Designing a minibinder for a halobacterial UspA-like protein

The target is a universal stress protein UspA-like protein from Halobacteria, possibly a single domain of it. The site is mostly helical, with exposed hydrophobic side chains bordered by charged and polar ones.

Target sequence: MNRGLVAVSDTDRHRELLRSAGEFAAGADAELILFSTLSYDEYEDGKDAMKGFEQIEGTDYGIDTFRNQLEQRIESLANQVLDDLDVEYRIVPRIVDDRSEADEILDAAEETESDHIFIVGQKRSPTGKALFGDVAQSVILGFDGRVTVDLE

Starting binder, 63 residues: MKKLKEKDFKSKEAFYEALLKTPKKLEKDFKKDPAKVNQNPFNQEEFQSLLDLFIERKLAKAQ

Modelled complex:
């Protein structure tokens, strides 16, 4: 692994995945890409919830403000999870439109020249099928490289 | 003009719900008296707090 992309969120499982990716990257002397998204619909919901502030000088709720805040929250998470590891990382915050999360992950991996993807997946039940969830399955099928899936 | 402070609430959720009411209150107050709204020194800090918590809550929800 030379560069690994991690799909980051702030749940217990996602923190465990980020920690494992950091340990692997430190051992491989590799860089991590910490990838996180906010959908355009989620951005619009936040903008609408904050609408009354638009009349106050010095407030800004444009898309760049939300992207920058997403980046700052991921940096805080990375400092908590990776603070004692010797690992280099870059944060890639992205506001995404009507595209699947899997497509955004695959595009980010290509754009960053990542050769390894780390994602959380799910075992499906009660069907007894060993499915990884829609996002993980699409990433596995679409990525020309290694995929680590942490199943919850 | 009392600034909402997280320490005054029983949880982050309660603080967030209180902050969500501020934008609607500002709209109503602005229609009544624009000068009074612009004199409140805490609006920028409350905006930033609401933005911070909105993003935090988004990241805490598994996709």
């Amino acid at each position: 692994m030379n560069r690994g992309l991690v799909a980051v969120s702030d749940t217990d499982r996602h923190r465990e995945l980020l920690r494992s990716a950091g340990e692997f990257a430190a051992g491989a002397d590799a860089e991590l890409i910490l990838f996180s998204t906010l959908s355009y619909d989620e951005y619009e919901d936040g903008k609408d919830a904050m609408k009354g502030f638009e009349q106050i000088e010095g407030t800004d709720y444009g898309i760049d403000t939300f992207r920058n805040q997403l980046e700052q929250r991921i940096e805080s998470l990375a400092n908590q999870v990776l603070d004692d590891l010797d690992v280099e990382y870059r944060i890639v915050p992205r506001i995404v439109d009507d595209r699947s999360e899997a497509d955004e992950i695959l595009d980010a991996a290509e754009e960053t020249e990542s050769d390894h993807i780390f994602i959380v997946g799910q075992k499906r039940s009660p069907t007894g099928k060993a499915l990884f969830g829609d996002v993980a399955q699409s990433v596995i099928l679409g990525f020309d490289g290694r995929v680590t899936v942490d199943l919850e | 003009m009392k600034k909402l402070k997280e320490k005054d609430f029983k949880s982050k959720e309660a603080f967030y719900e209180a902050l969500l009411k501020t934008p609607k209150k500002l709209e109503k107050d602005f229609k009544k008296d624009p000068a009074k709204v612009n004199q409140n020194p805490f609006n920028q800090e409350e905006f930033q707090s609401l933005l911070d918590l909105f993003i935090e809550r988004k990241l805490a929800k598994a996709q």

All structures and binding effects here are computed, and none has been measured.

At the start, the binder's two helices meet around target Met50 and Phe53, and helix 2 continues past target Phe66, Gln69 and Arg73. Each variant is made from the running best and compared with it. Residues belong to the binder unless I call them the target's.

One would expect the first variant, K2E with E46H, to bind more tightly than the starting design. Loop position 2 has no lasting target contact either way, while His46 in helix 2 lies against target Phe53, as the glutamate did. A ring plausibly suits that aromatic neighbour better than a carboxylate, though the two replacements cannot be separated. Both are carried forward.

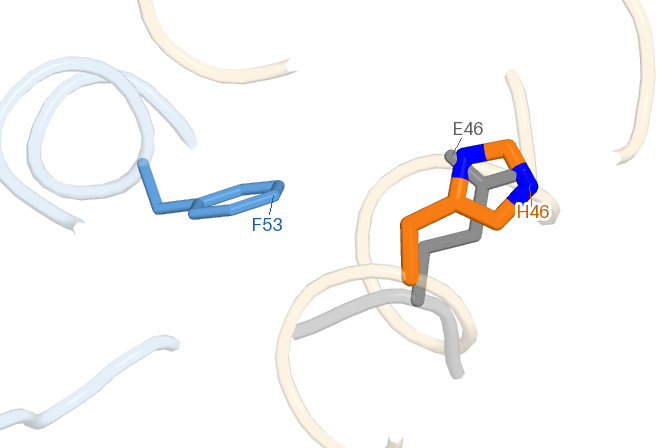
E46H beside target Phe53, with the old side chain gray, the new one orange and the target's residues blue. Only one of the repeated predictions is pictured each time, with dashes for its possible hydrogen bonds; only those that persist from model to model count as bonds in the text.

The predicted summary for Q63K is a neutral change. The terminal glutamine touches target Glu101, and the lysine finds no stable partner in this model. That contact seems to matter little, and Gln63 stays.

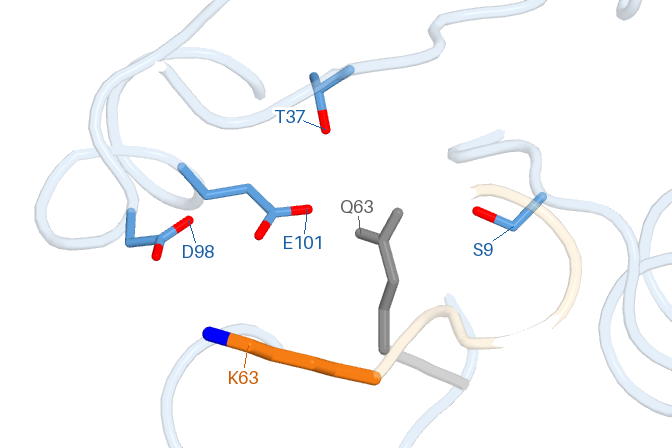
Q63K with target Ser9, Thr37, Asp98 and Glu101.

According to the prediction, T22L with H46V makes the binder worse at holding the target. In helix 1, Thr22 grazes target Phe53 but Leu22 does not. Val46 still meets that ring, while Phe54 loses target Met50. Valine may be a poor substitute for a flat histidine, but either replacement could be responsible, and neither is kept.

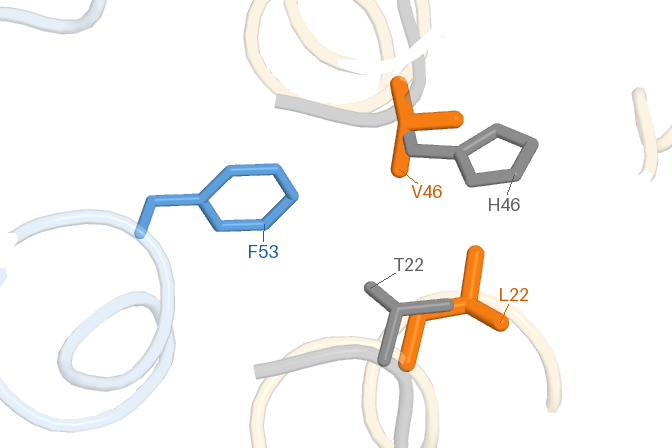
H46V and T22L around target Phe53.

Relative to the running best, P23A makes the modelled interaction stronger. This helix 1 position gives up target Met50 but keeps target Phe53. Nearby, Thr22 settles against the same ring and Glu27 gains a salt bridge to target Lys51, although a few other contacts go. Alanine restores the backbone NH that proline lacks, which may let the helix sit better. Ala23 is carried forward.

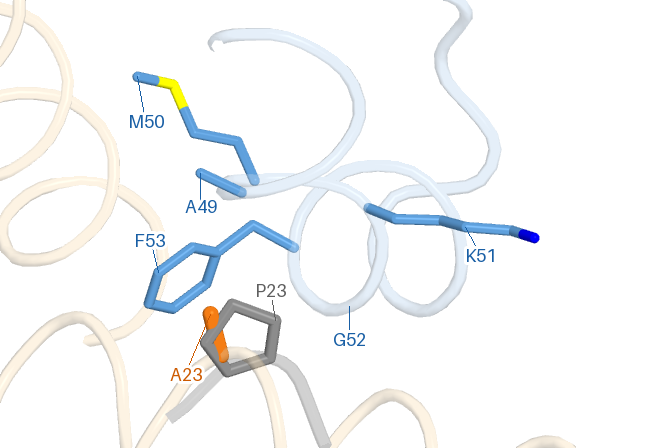
P23A with the target stretch from Ala49 to Phe53.

Should L19A and E27D be made, recognition of the target is predicted to deteriorate sharply. Both shorten helix 1 side chains: position 19 loses its light touch on target Phe53, and Asp27 only brushes target Gly52, without the salt bridge to target Lys51. Aspartate may be too short to reach, and losing leucine could also loosen the binder's fold. The pair is dropped.

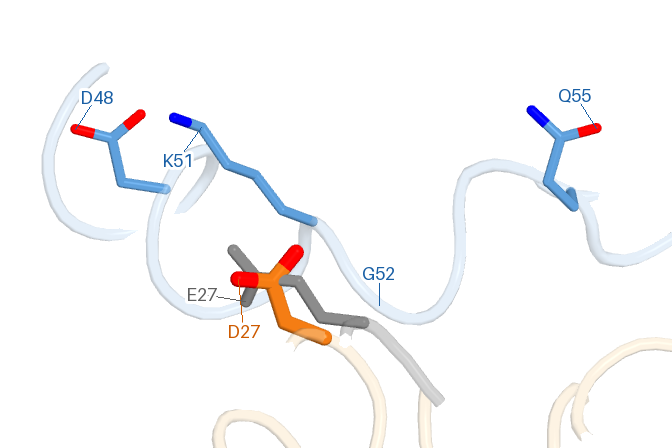
E27D with target Asp48, Lys51, Gly52 and Gln55.

The computed interaction of the F47I and E56Q variant loses a great deal of strength against the running best. In helix 2, Phe47 reaches target Met50, Phe53, Tyr61 and Thr65, whereas Ile47 retains only the aromatic partners. Gln56 remains against target Arg73 but cannot form the glutamate's salt bridge. Poorer packing and the lost charge may both contribute, and neither replacement is kept.

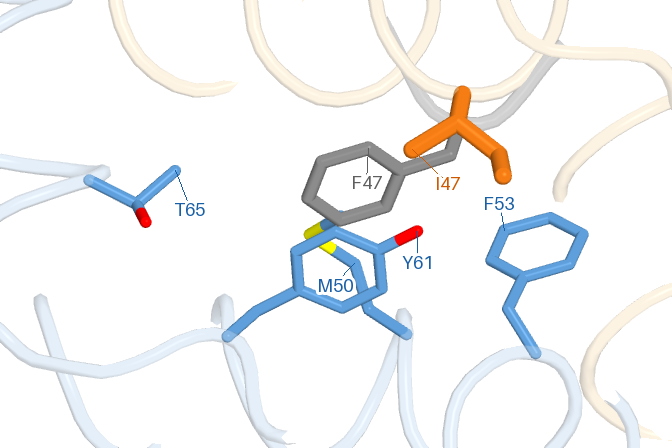
F47I among target Met50, Phe53, Tyr61 and Thr65.

One would expect H46I with D52E to bind more weakly than the running best. Ile46 still touches target Phe53. Asp52 in helix 2 has a hydrogen bond to target Gln69 and a salt bridge to target Arg73, and the longer Glu52 makes neither. Glu27 also loses its packing against target Lys51. This variant alone cannot assign the blame, and it is set aside.

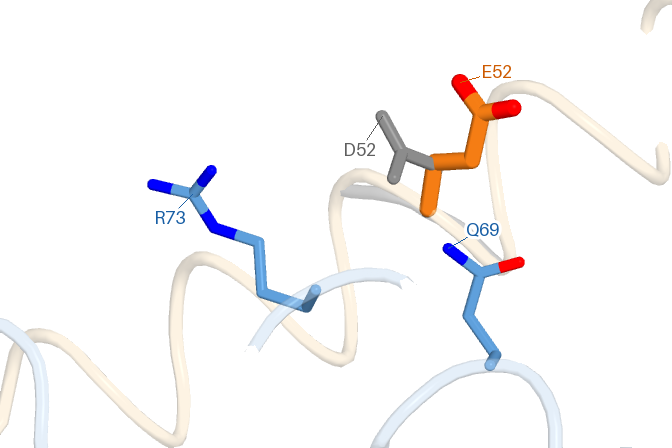
D52E beside target Gln69 and Arg73.

For D52E with A60Y, the prediction amounts to a neutral change. Glu52 again gives up the aspartate's polar bonds, and Tyr60, near the end of helix 2, only skims target Asp10 and Thr11, as alanine did. Unless tyrosine is compensating, D52E is tolerated, which makes H46I the likelier cause of the previous setback. The running best stands.

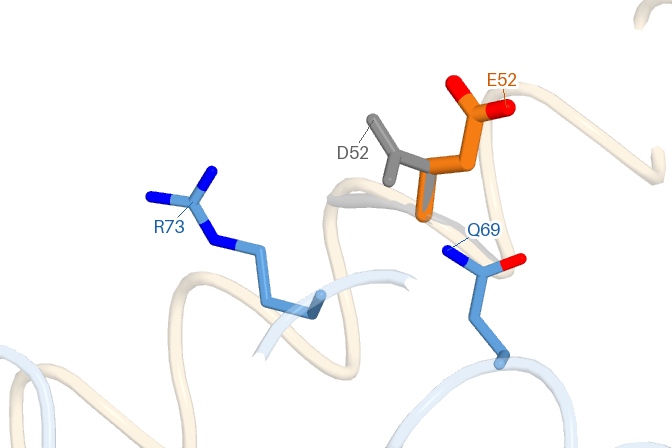
D52E with target Gln69 and Arg73.

According to the prediction, L19F with E27D makes the binder much worse at holding the target. The model cannot place this variant reliably, so there are no new contacts to interpret. Both variants containing Asp27 fare badly, which suggests that Glu27's salt bridge matters, but both also replace Leu19. Leu19 and Glu27 stay.

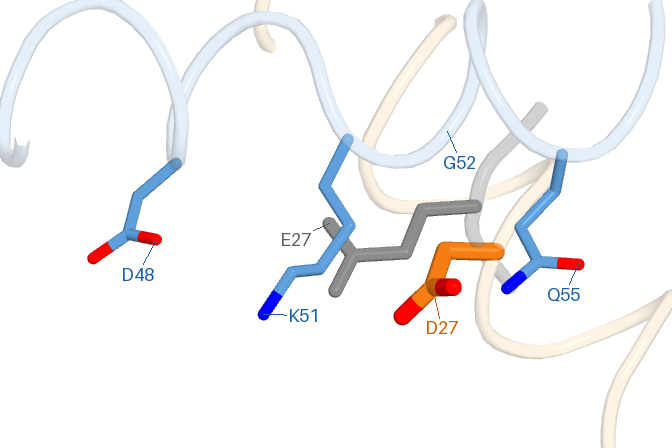
E27D shown with target Asp48, Lys51, Gly52 and Gln55.

Relative to the running best, F47L with K58Q makes the predicted interaction stronger. Leu47 keeps target Met50, Phe53 and Tyr61, and trades target Thr65 for target Glu54 and Thr59. Further along helix 2, Gln58 keeps target Leu38 but lets go of target Glu42. Leucine branches further from the backbone than isoleucine and may fit this hollow better, though neither was tried alone. Both replacements are carried forward.

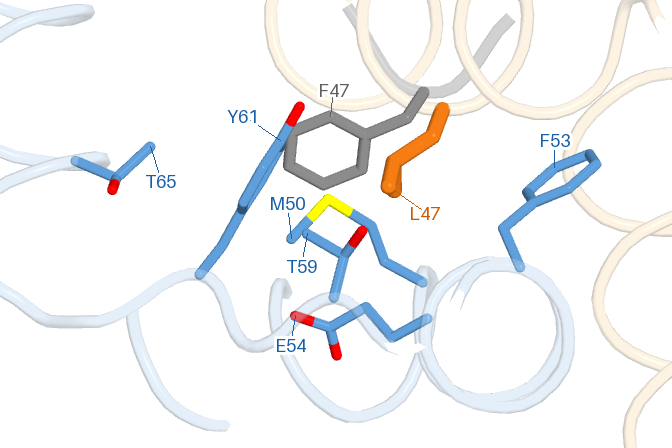
F47L among target Met50, Phe53, Glu54, Thr59, Tyr61 and Thr65.

Should A18E and Q44H be made, recognition is expected to deteriorate. Position 18 in helix 1 stays off the interface. Gln44 in helix 2 hydrogen-bonds to target Thr59 and Tyr61, whereas His44 turns to target Glu57, making a backbone hydrogen bond, and Gln48 loses its bond to target Gln69. The cost could come from this rearrangement or from an indirect effect of Glu18. Neither is kept.

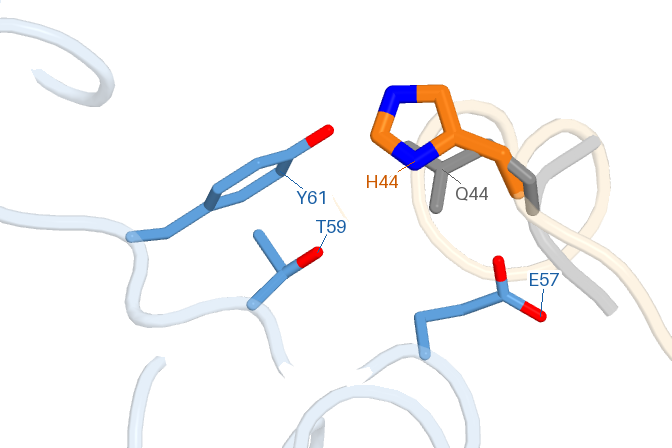
Q44H near target Glu57, Thr59 and Tyr61.

The modelled interaction of the A23W and Q58K variant loses much of its strength against the running best. Trp23 touches target Gly52 as well as target Phe53, but its neighbours Leu20, Thr22 and Leu26 all lose contacts. Lys58, a return to the starting residue, forms a salt bridge with target Glu42. I suspect that the bulky tryptophan wedges helix 1 away from the target. The variant is discarded.

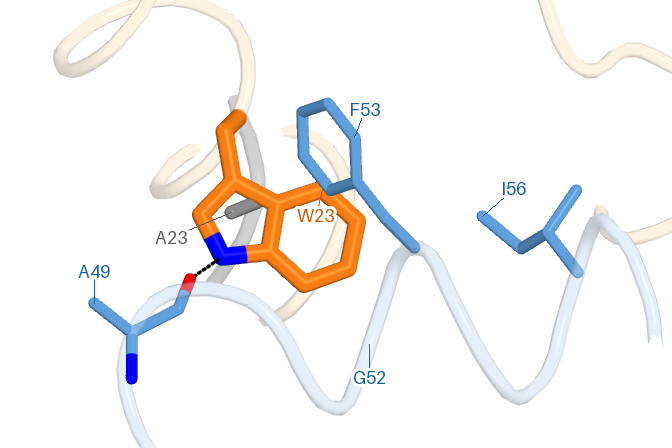
A23W with target Ala49, Gly52, Phe53 and Ile56.

One would expect Q44H with S49N to bind about as tightly as the running best. His44 loses the glutamine's hydrogen bonds and only grazes target Glu57 and Tyr61, while position 49 in helix 2 makes no lasting contact before or after. Those bonds therefore look dispensable, shifting suspicion for the earlier loss towards A18E. Nothing is carried forward.

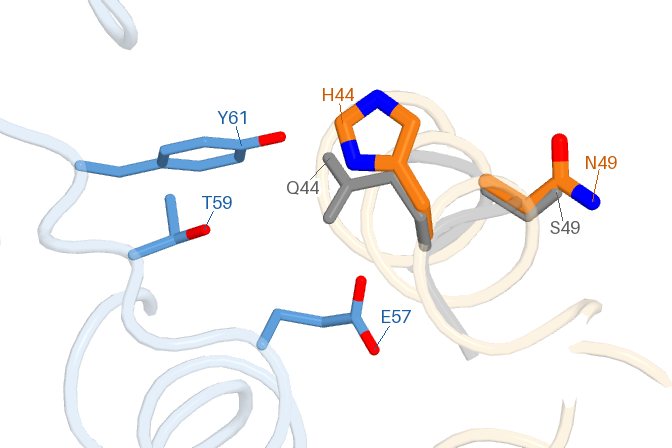
Q44H and S49N with target Glu57, Thr59 and Tyr61.

The predicted verdict on A23T with H46Y is a setback. Thr23 adds hydrogen bonds to the backbone of target Ala49, Gly52 and Phe53, Tyr46 stays against target Phe53, and Gln44 loses its bond to target Tyr61. These contacts do not readily explain the result. Threonine's lower helix preference or tyrosine's bulk might, and Ala23 and His46 remain.

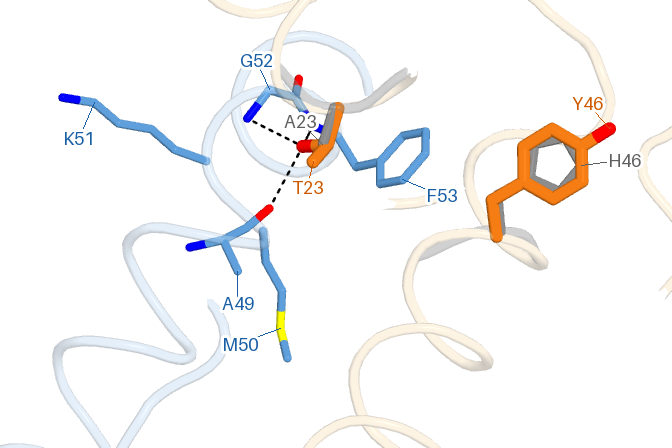
A23T and H46Y with the target stretch from Ala49 to Phe53.

According to the prediction, I55F makes the binder worse at holding the target. In helix 2, Phe55 keeps the isoleucine's contacts with target Gln69, Leu70 and Arg73 and adds target Phe66. However, Gln44 and Gln48 lose hydrogen bonds to target Tyr61, and Leu47 loses target Thr59. The larger ring may shift the helix, at a cost that a new salt bridge from Lys61 to target Glu42 does not repay. Ile55 stays.

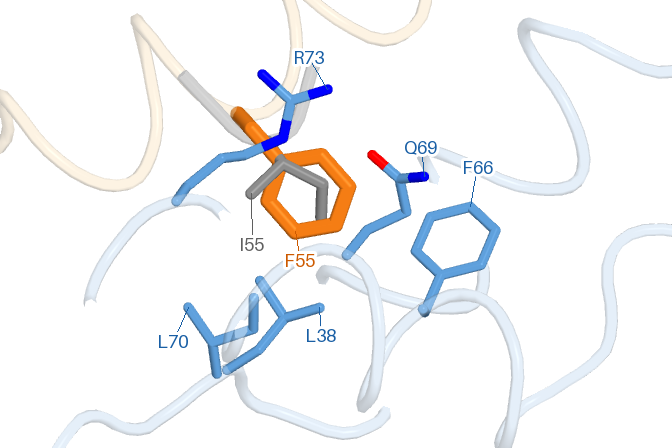
I55F among target Leu38, Phe66, Gln69, Leu70 and Arg73.

Relative to the running best, Q44H with Q63K makes the computed interaction neither stronger nor weaker. His44 hydrogen-bonds to target Glu57 in place of target Thr59 and Tyr61. Lys63 bonds to target Thr37 and touches target Glu101, where Gln63 has no steady partner in the running best. Polar contacts at these edges again seem interchangeable, and the pair is not adopted.

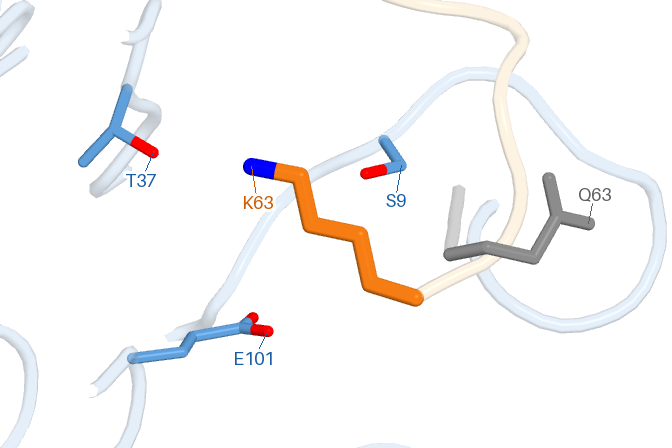
Q63K with target Ser9, Thr37 and Glu101.

The best design overall carries K2E, P23A, E46H, F47L and K58Q. It is predicted to bind far better than the start, and its interface is modelled with confidence.

Final sequence: MEKLKEKDFKSKEAFYEALLKTAKKLEKDFKKDPAKVNQNPFNQEHLQSLLDLFIERQLAKAQ

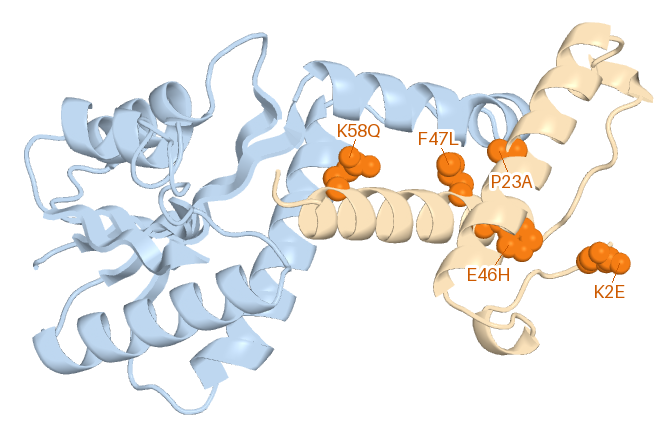
The final complex, with the target pale blue, the binder pale orange and the side chains that differ from the start as orange spheres.

The predictions favor a binder that surrounds target Phe53 with Thr22, Ala23, Leu26, His46, Leu47 and Leu50, then extends a hydrophobic stripe of Leu51, Phe54, Ile55 and Leu59 across target Phe66, Leu70 and Ile74. The clearest preferences, from single replacements, are alanine over proline at 23 and isoleucine over phenylalanine at 55. Paired replacements suggest histidine at 46, leucine at 19 and 47, and glutamates at 27 and 56 to reach target Lys51 and Arg73. Polar positions 44, 52 and 63 appear more forgiving.

The predictions argue against extra bulk at 55 and, less directly, against larger residues at 23, beta-branched ones at 46 or 47, a shorter acid at 27 and glutamate at 18. They favor side chains that let both helices sit snugly, since an added contact can come at the expense of those around it.